User: The target is 7,8-dihydroneopterin aldolase from Nitriliruptoria.

Target sequence: MGAGDRIELVGLRAYGRHGVQPEEHTRGQPFVVDVTLSVDLRGAGASDALRDTVDYGALADRVRAAITDTRFDLIEALAEHVAGLALDEPRVEEASVRVAKPHAPVPADVGEVAVSVTRSRESAS

Starting nanobody, numbered sequentially: EVQLVESGGGLVQAGGSLRLSCVASGIISDDDELAWYRQPPGNERDWVATIWQDLPGYADSVKGRFTVSRDNAKNTLYLQMNSLEPEDTATYYCWDDNRKIWGQGTLVTVSS

The two are predicted to dock like this:
């Protein structure tokens, strides 16, 4: 296993309707998602073959669709769902997902609300 | 104090296109969340589209037909409306979510 090898999808943005507040369900808000995949990249690096790596373009499309086409009360649930999409790729050993709400409707003056989860193939079993 | 002034409304036949403009009297930036709403006759004001930075969001009823954009150099928010239908008839309002201010509205009438 390549120690520390990873693929990163950084700053994936889309509008979604996740949250418990009524305006979050009707108007929606932007979400920013980062996905980090732990993947041994030595094989793909040697072969230069697409079949030896993760199709991160297709994964990015699935993550974007998850933000726009699903509806959860908690961004923890969205993060769990996105981690599942990443782990559906057989080569992915571990997925770290950060889901942020830059415009979260909270009473305190915060810059953003975010959750981060890390799931591995062993912990996901 | 920032004011928002909409323009570009009018009478158009179904299938036609219009572009609405909303000019702000003050400086707008990418951090401003700006939106279009519409109020059909006798109904409540409904959300249409929002833009924050370069990320747009749309109501399901207008997705694929309407495009929101902004030109910060001109302090202007736009709504390009294509494939208009009679149910798009409404007064269209510009909204600045950061400042919590509305424009005066511009009437769009779509005839069959």
């Amino acid at each position: 296993m390549g120690a520390g090898d990873r693929i990163e999808l950084v700053g994936l943005r889309a509008y979604g309707r996740h949250g418990v507040q009524p305006e979050e369900h009707t108007r929606g808000q932007p979400f920013v998602v980062d996905v980090t995949l732990s993947v041994d990249l030595r094989g793909a690096g040697a072969s230069d073959a697409l079949r030896d790596t993760v199709d991160y373009g297709a994964l990015a499309d699935r993550v974007r669709a998850a933000i726009t086409d699903t509806r959860f009360d908690l961004i923890e649930a969205l993060a769990e769902h996105v981690a599942g999409l990443a782990l559906d790729e057989p080569r992915v050993e571990e997925a770290s997902v950060r889901v942020a709400k830059p415009h979260a409707p909270v009473p305190a003056d915060v810059g953003e609300v975010a959750v981060s989860v890390t799931r591995s193939r062993e912990s996901a079993s | 104090e920032v004011q928002l002034v909409e323009s570009g409304g009018g009478l158009v036949q179904a299938g036609g296109s219009l572009r609405l403009s909303c000019v702000a009297s003050g400086i707008i930036s990418d951090d401003d969340e700006l939106a279009w709403y519409r109020q059909p006759p006798g109904n409540e004001r409904d959300w249409v589209a929002t833009i924050w930075q370069d990320l747009p969001g749309y109501a399901d009823s207008v997705k694929g037909r309407f495009t929101v954009s902004r030109d910060n150099a001109k302090n202007t928010l736009y709504l390009q409306m294509n494939s208009l239908e009679p149910e798009d008839t409404a007064t269209y309002y510009c909204w600045d979510d950061n400042r919590k201010i509305w424009g005066q509205g511009t009437l769009v009438t779509v005839s069959s």

Advisor: Every structure and binding outcome here comes from prediction, not measurement.

User: What's the predicted binding outcome of Trp52Gln + Gly57Tyr in the binder's CDR2?

Advisor: A reduction. In the starting design, Trp52 rests against the target's Pro30, Pro102 and His103 and hydrogen-bonds to His103, while Gly57 only grazes target Tyr15. The mutant cannot be placed reliably. Losing the broad indole ring is a plausible cause, but this pair cannot separate the changes.

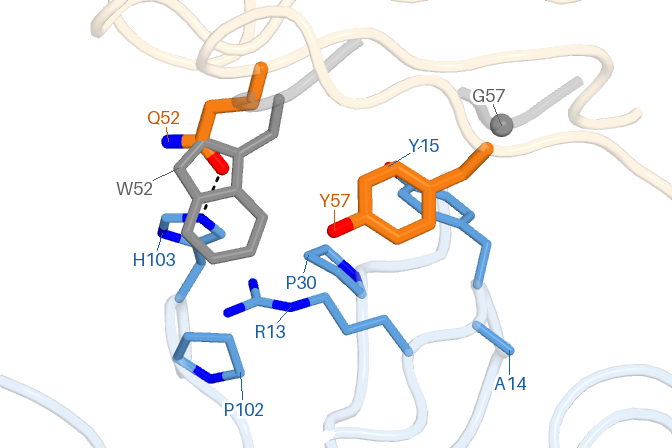
Trp52Gln + Gly57Tyr near target Tyr15, Pro30, Pro102 and His103, with old side chains gray, new ones orange and target residues blue. Here and below, any dashes link polar atoms that lie close in one sampled model; the description keeps to bonds found in a majority of the models.

User: Does Glu33Leu + Leu55Phe strengthen predicted binding to the target?

Advisor: Yes, predicted binding strengthens, and this becomes the baseline. In CDR1, Leu33 gives up glutamate's hydrogen bond to target His103 but lies against both that ring and Pro30, surfaces suited to a nonpolar side chain. Binder Asp31 gains a backbone hydrogen bond to His103. Phe55 keeps leucine's contacts with target Arg13, Ala14 and Tyr15 and adds a backbone hydrogen bond to Tyr15. Either change could be responsible.

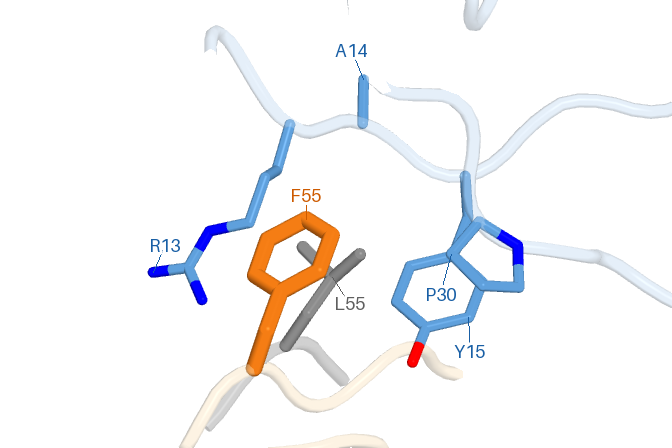
Leu55Phe beside target Arg13, Ala14, Tyr15 and Pro30.

User: Is Phe55Leu + Gly57Phe expected to bind less well than the baseline?

Advisor: Yes, weaker binding is predicted. Phe57 settles against target Ala14 and Tyr15, but Leu55 retains only Arg13. Around target Arg27, binder Tyr37 replaces Trp47 as a packing partner, and the salt bridge from Asp97 in CDR3 disappears. The new ring may be accommodated at the expense of existing contacts.

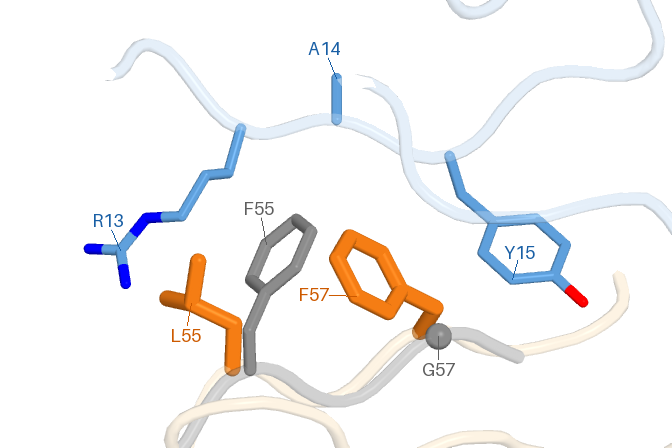
Phe55Leu + Gly57Phe beside target Arg13, Ala14 and Tyr15.

User: Tell me plainly whether Phe55Leu + Pro56Thr helps or harms modelled binding.

Advisor: It is predicted to help, and both changes enter the baseline. Leu55 loses the backbone hydrogen bond but covers target Arg13, Ala14, Tyr15 and now Pro30. Binder Trp47 and Thr50 gain packing and a hydrogen bond, respectively, with Tyr15, and Trp52 reaches Arg13. Thr56, like proline, only brushes Tyr15, so any benefit from it may come from freeing the loop's backbone.

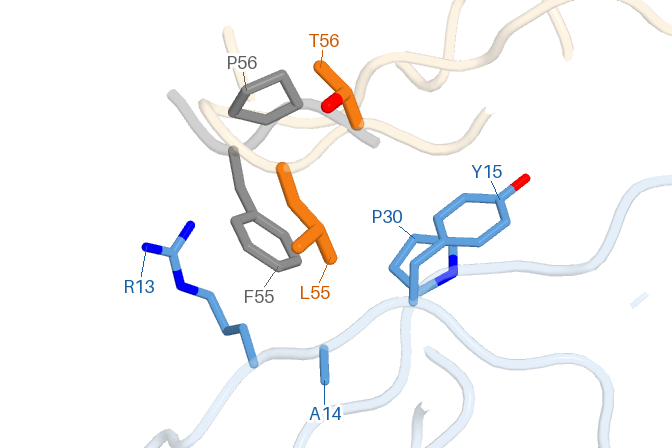
Phe55Leu + Pro56Thr near target Arg13, Ala14, Tyr15 and Pro30.

User: Is the binder predicted to bind better with Ser29Asn + Asp32Thr?

Advisor: No, predicted binding is about the same, and the baseline stays. Neither CDR1 position touches the target consistently before or after, which probably explains why these polar swaps are tolerated.

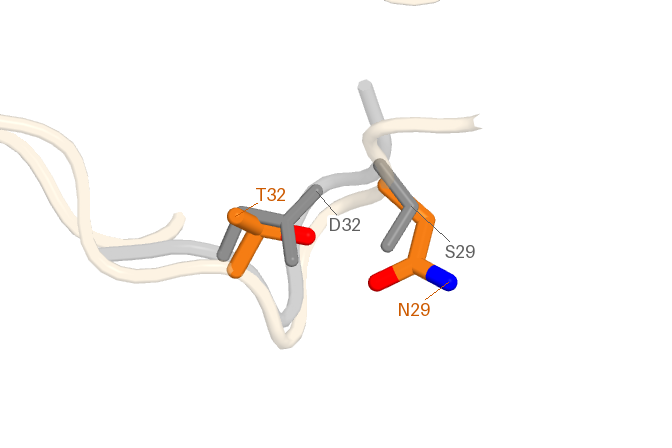
Ser29Asn + Asp32Thr, with no target residue close enough to draw.

User: What's the binding outcome of Asp54Asn + Gly57Leu?

Advisor: A large predicted reduction. Asp54 in CDR2 forms a salt bridge with target Arg13, whereas the similarly shaped but neutral Asn54 hardly reaches it. Leu57 adds packing against target Tyr15. The lost charge pair is a likely cost, though leucine's bulk could contribute too.

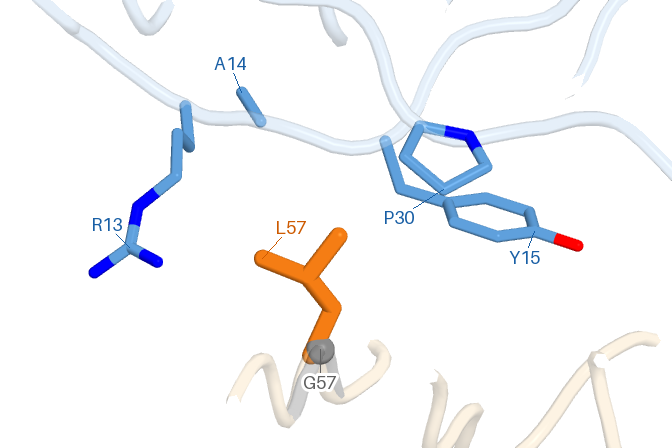
Gly57Leu near target Arg13, Ala14, Tyr15 and Pro30, with the old binder laid onto the new pose.

User: Does Gly57Asp strengthen computed binding?

Advisor: Yes, it strengthens predicted binding and joins the baseline. Where glycine offers almost nothing, Asp57 lies against target Tyr15 and forms a salt bridge with target Arg17. Binder Trp52 and Leu55 gain backbone hydrogen bonds to Tyr15, although Trp47's packing and Thr50's hydrogen bond there are lost, as is Leu55's contact with Pro30. Phenylalanine and leucine at 57 also reach Tyr15, so the negative charge is probably what sets aspartate apart.

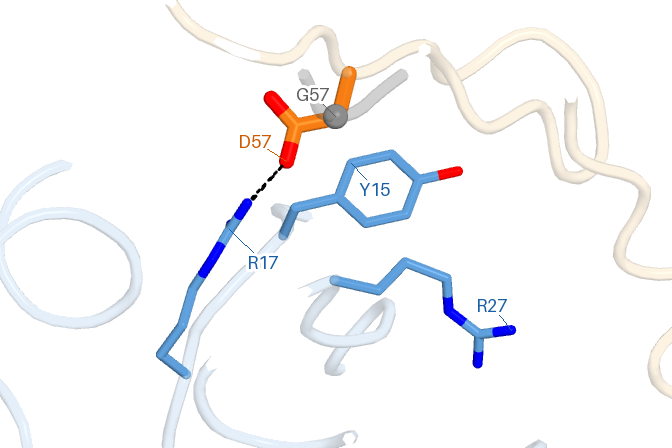
Gly57Asp beside target Tyr15, Arg17 and Arg27.

User: Would Trp52Gln on its own be expected to bind less well than the baseline?

Advisor: Yes, much weaker binding is predicted, with no dependable pose. Trp52 now spans the target's Arg13, Pro30, Val32, Pro102 and His103, with a hydrogen bond to His103 and a backbone one to Tyr15. Glutamine can donate hydrogen bonds, but presumably cannot replace the wide, flat surface bridging these strand and loop residues.

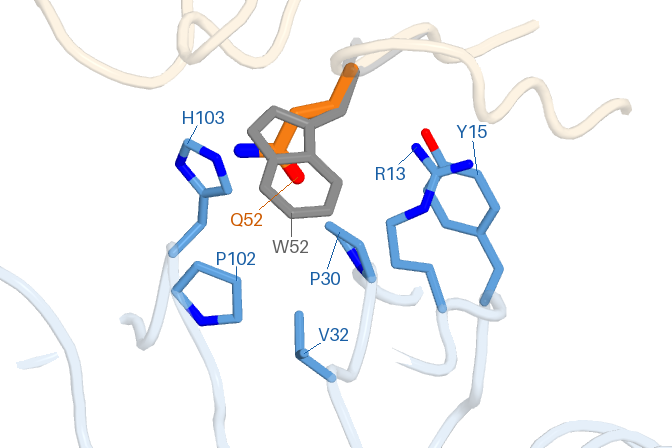
Trp52Gln laid onto the earlier design's pose, among target Arg13, Tyr15, Pro30, Val32, Pro102 and His103.

User: Does Asp54Glu + Asp57Asn help or harm?

Advisor: It harms predicted binding. The longer Glu54 keeps the salt bridge to target Arg13. Asn57 still lies against target Tyr15 but has no charge to pair with Arg17. That points toward the charge at 57, although a cost from lengthening 54 cannot be excluded.

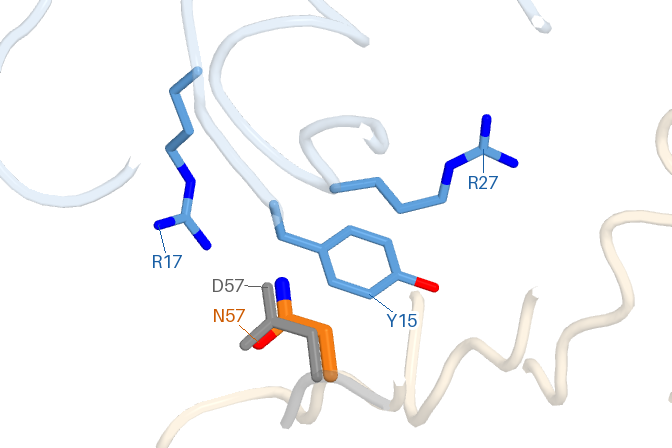
Asp57Asn beside target Tyr15, Arg17 and Arg27.

User: Is the binder expected to bind better with Trp52Phe?

Advisor: No, it is predicted to bind far worse. Of tryptophan's partners on the target, Phe52 keeps only Pro30 and His103, and its ring has no NH to donate a hydrogen bond. Binder Leu55 also loses its hold on target Tyr15, though Thr50 regains a hydrogen bond there. Being aromatic is apparently not enough at this position.

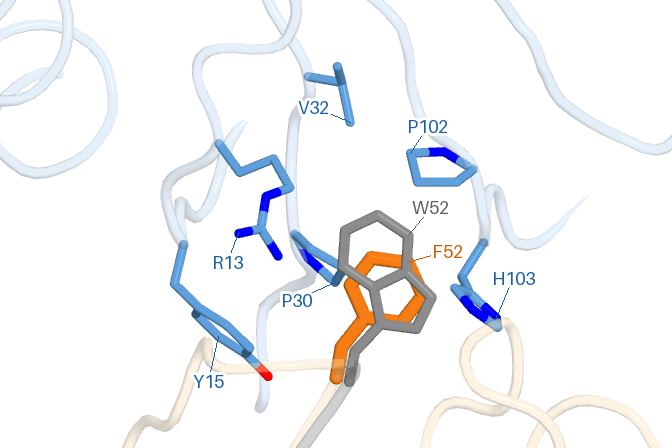
Trp52Phe among target Arg13, Tyr15, Pro30, Val32, Pro102 and His103.

User: What's the outcome of Thr50Ser + Leu55Phe?

Advisor: A reduction in predicted binding. Without threonine's methyl group, Ser50 in CDR2 only skims target Tyr15. Phe55 touches Tyr15 but loses leucine's backbone hydrogen bond and its contacts with Arg13 and Ala14. Binder Trp52 trades Val32 and its backbone hydrogen bond for packing against Ala14 and Tyr15. Asp57 gains a hydrogen bond to Tyr15, while Asp31 loses its bond to target His103. Phe55 appears in an earlier improvement, so its effect may depend on its neighbors.

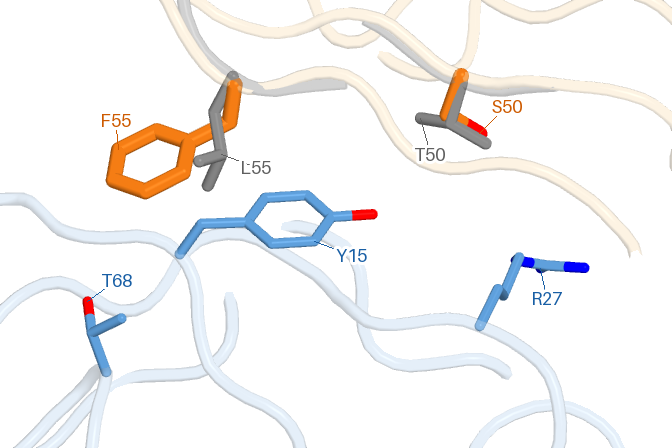
Thr50Ser + Leu55Phe near target Tyr15, Arg27 and Thr68, with the old binder laid onto the new pose.

User: Does Leu33Tyr + Thr56Met strengthen modelled binding?

Advisor: No, predicted binding gets much weaker. Tyr33 keeps leucine's contacts with target Pro30 and His103, extends to Tyr15, Arg27 and Gln29, and hydrogen-bonds to Arg27 and the Gly28 backbone. Met56, like threonine, scarcely meets Tyr15. These richer contacts do not explain the drop, and either change could cause it.

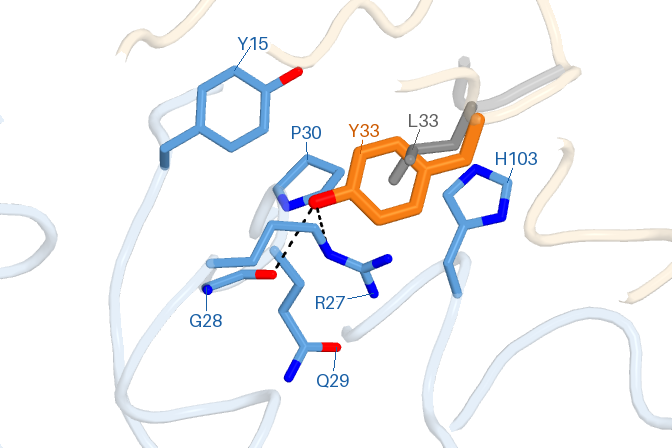
Leu33Tyr beside target Tyr15, Arg27, Gly28, Gln29, Pro30 and His103.

User: Is Ile51Leu + Leu55Phe predicted to bind less well than the baseline?

Advisor: Yes, far weaker binding is expected. Position 51 in CDR2 loses its faint contact with target Tyr15. Phe55 keeps Ala14 and Tyr15 but loses Arg13 and the backbone hydrogen bond. Binder Trp52 loses Val32, Pro102 and its own backbone bond to Tyr15. New contacts from binder Trp47 to target Thr26 and from Asp97 to His103 apparently do not compensate. Together, the changes may reshape the loop that positions the tryptophan.

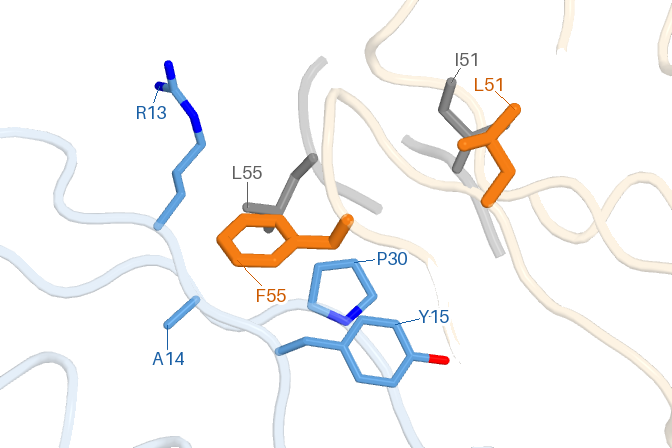
Ile51Leu + Leu55Phe near target Arg13, Ala14, Tyr15 and Pro30.

User: Tell me plainly whether Trp52Tyr + Thr56Met helps or harms.

Advisor: It harms predicted binding greatly. Tyr52 retains target Pro30, Pro102 and His103 but loses Arg13, Val32 and the hydrogen bonds to Tyr15 and His103. Met56 again stays at the fringe of Tyr15. The result fits the other replacements of tryptophan, but methionine, also present in the Leu33Tyr mutant, may share the blame.

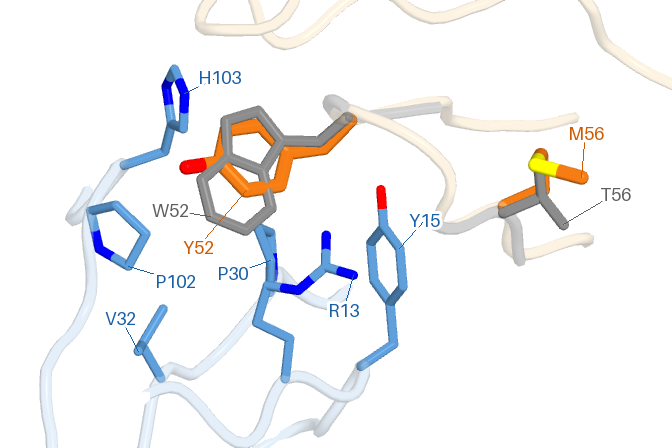
Trp52Tyr + Thr56Met near target Arg13, Tyr15, Pro30, Val32, Pro102 and His103.

User: Is the binder predicted to bind better with Asp31Tyr?

Advisor: No, worse, according to the prediction. This CDR1 position keeps its backbone hydrogen bond to target His103, and the new ring gains no partner. The contacts leave the decline unexplained.

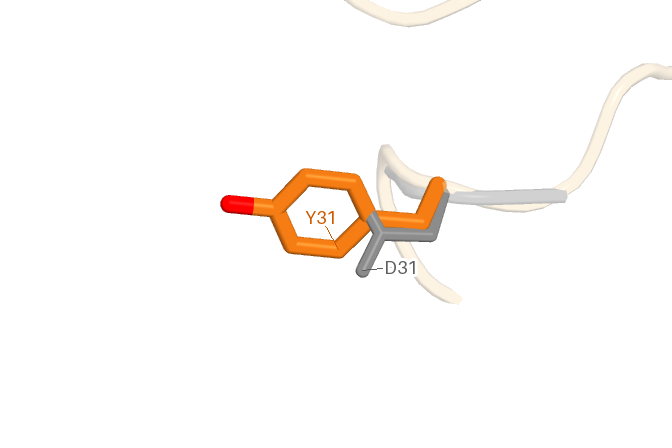
Asp31Tyr, with no target residue close enough to draw.

User: What's the binding outcome of Gln53Pro?

Advisor: A large predicted reduction, and the mutant has no reliable pose. Gln53 hydrogen-bonds to target Arg13 and sits between binder Trp52 and Asp54. Proline cannot make that side-chain bond, and its rigid ring may distort CDR2 and displace both neighbors.

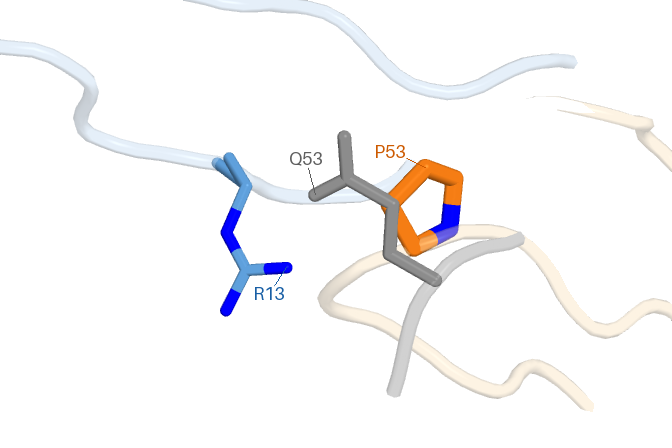
Gln53Pro laid onto the earlier design's pose, beside target Arg13.

User: Which design comes out best overall?

Advisor: The baseline carrying Glu33Leu + Pro56Thr + Gly57Asp, with position 55 back at its original leucine. It is predicted to bind far better than the starting nanobody, with a confidently modelled interface.

Final sequence: EVQLVESGGGLVQAGGSLRLSCVASGIISDDDLLAWYRQPPGNERDWVATIWQDLTDYADSVKGRFTVSRDNAKNTLYLQMNSLEPEDTATYYCWDDNRKIWGQGTLVTVSS

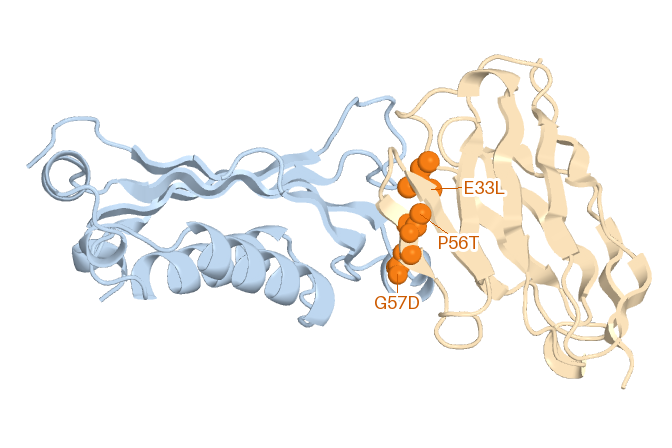
The whole final complex, with the target pale blue, the binder pale orange and side chains that differ from the start as orange spheres.

User: What does this target want from a binder?

Advisor: The predictions favor a nonpolar core with acidic side chains around it, carried mostly by CDR2. Binder position 52 calls for tryptophan, whose large ring covers target Pro30, Val32, Pro102 and His103. Leucine at 33 suits Pro30 and His103, while Leu55 and Thr50 fit against Tyr15, supported by backbone hydrogen bonds from 52 and 55.

The target's arginines favor acidic partners: binder Asp54 for Arg13, Asp57 for Arg17 and Asp97 for Arg27. Binder Gln53 adds a hydrogen bond to Arg13, and framework Trp47 rests against Arg27. Threonine at 56 and aspartate at 31 are worth keeping, though direct contacts do not show why.

The clearest things to avoid are a smaller residue at 52, proline at 53 and tyrosine at 31. On the less certain evidence of paired changes, the predictions also disfavor removing the charge at 54 or 57, adding bulk at 33, 56 or 57, and putting phenylalanine at 55 alongside changes at 50 or 51.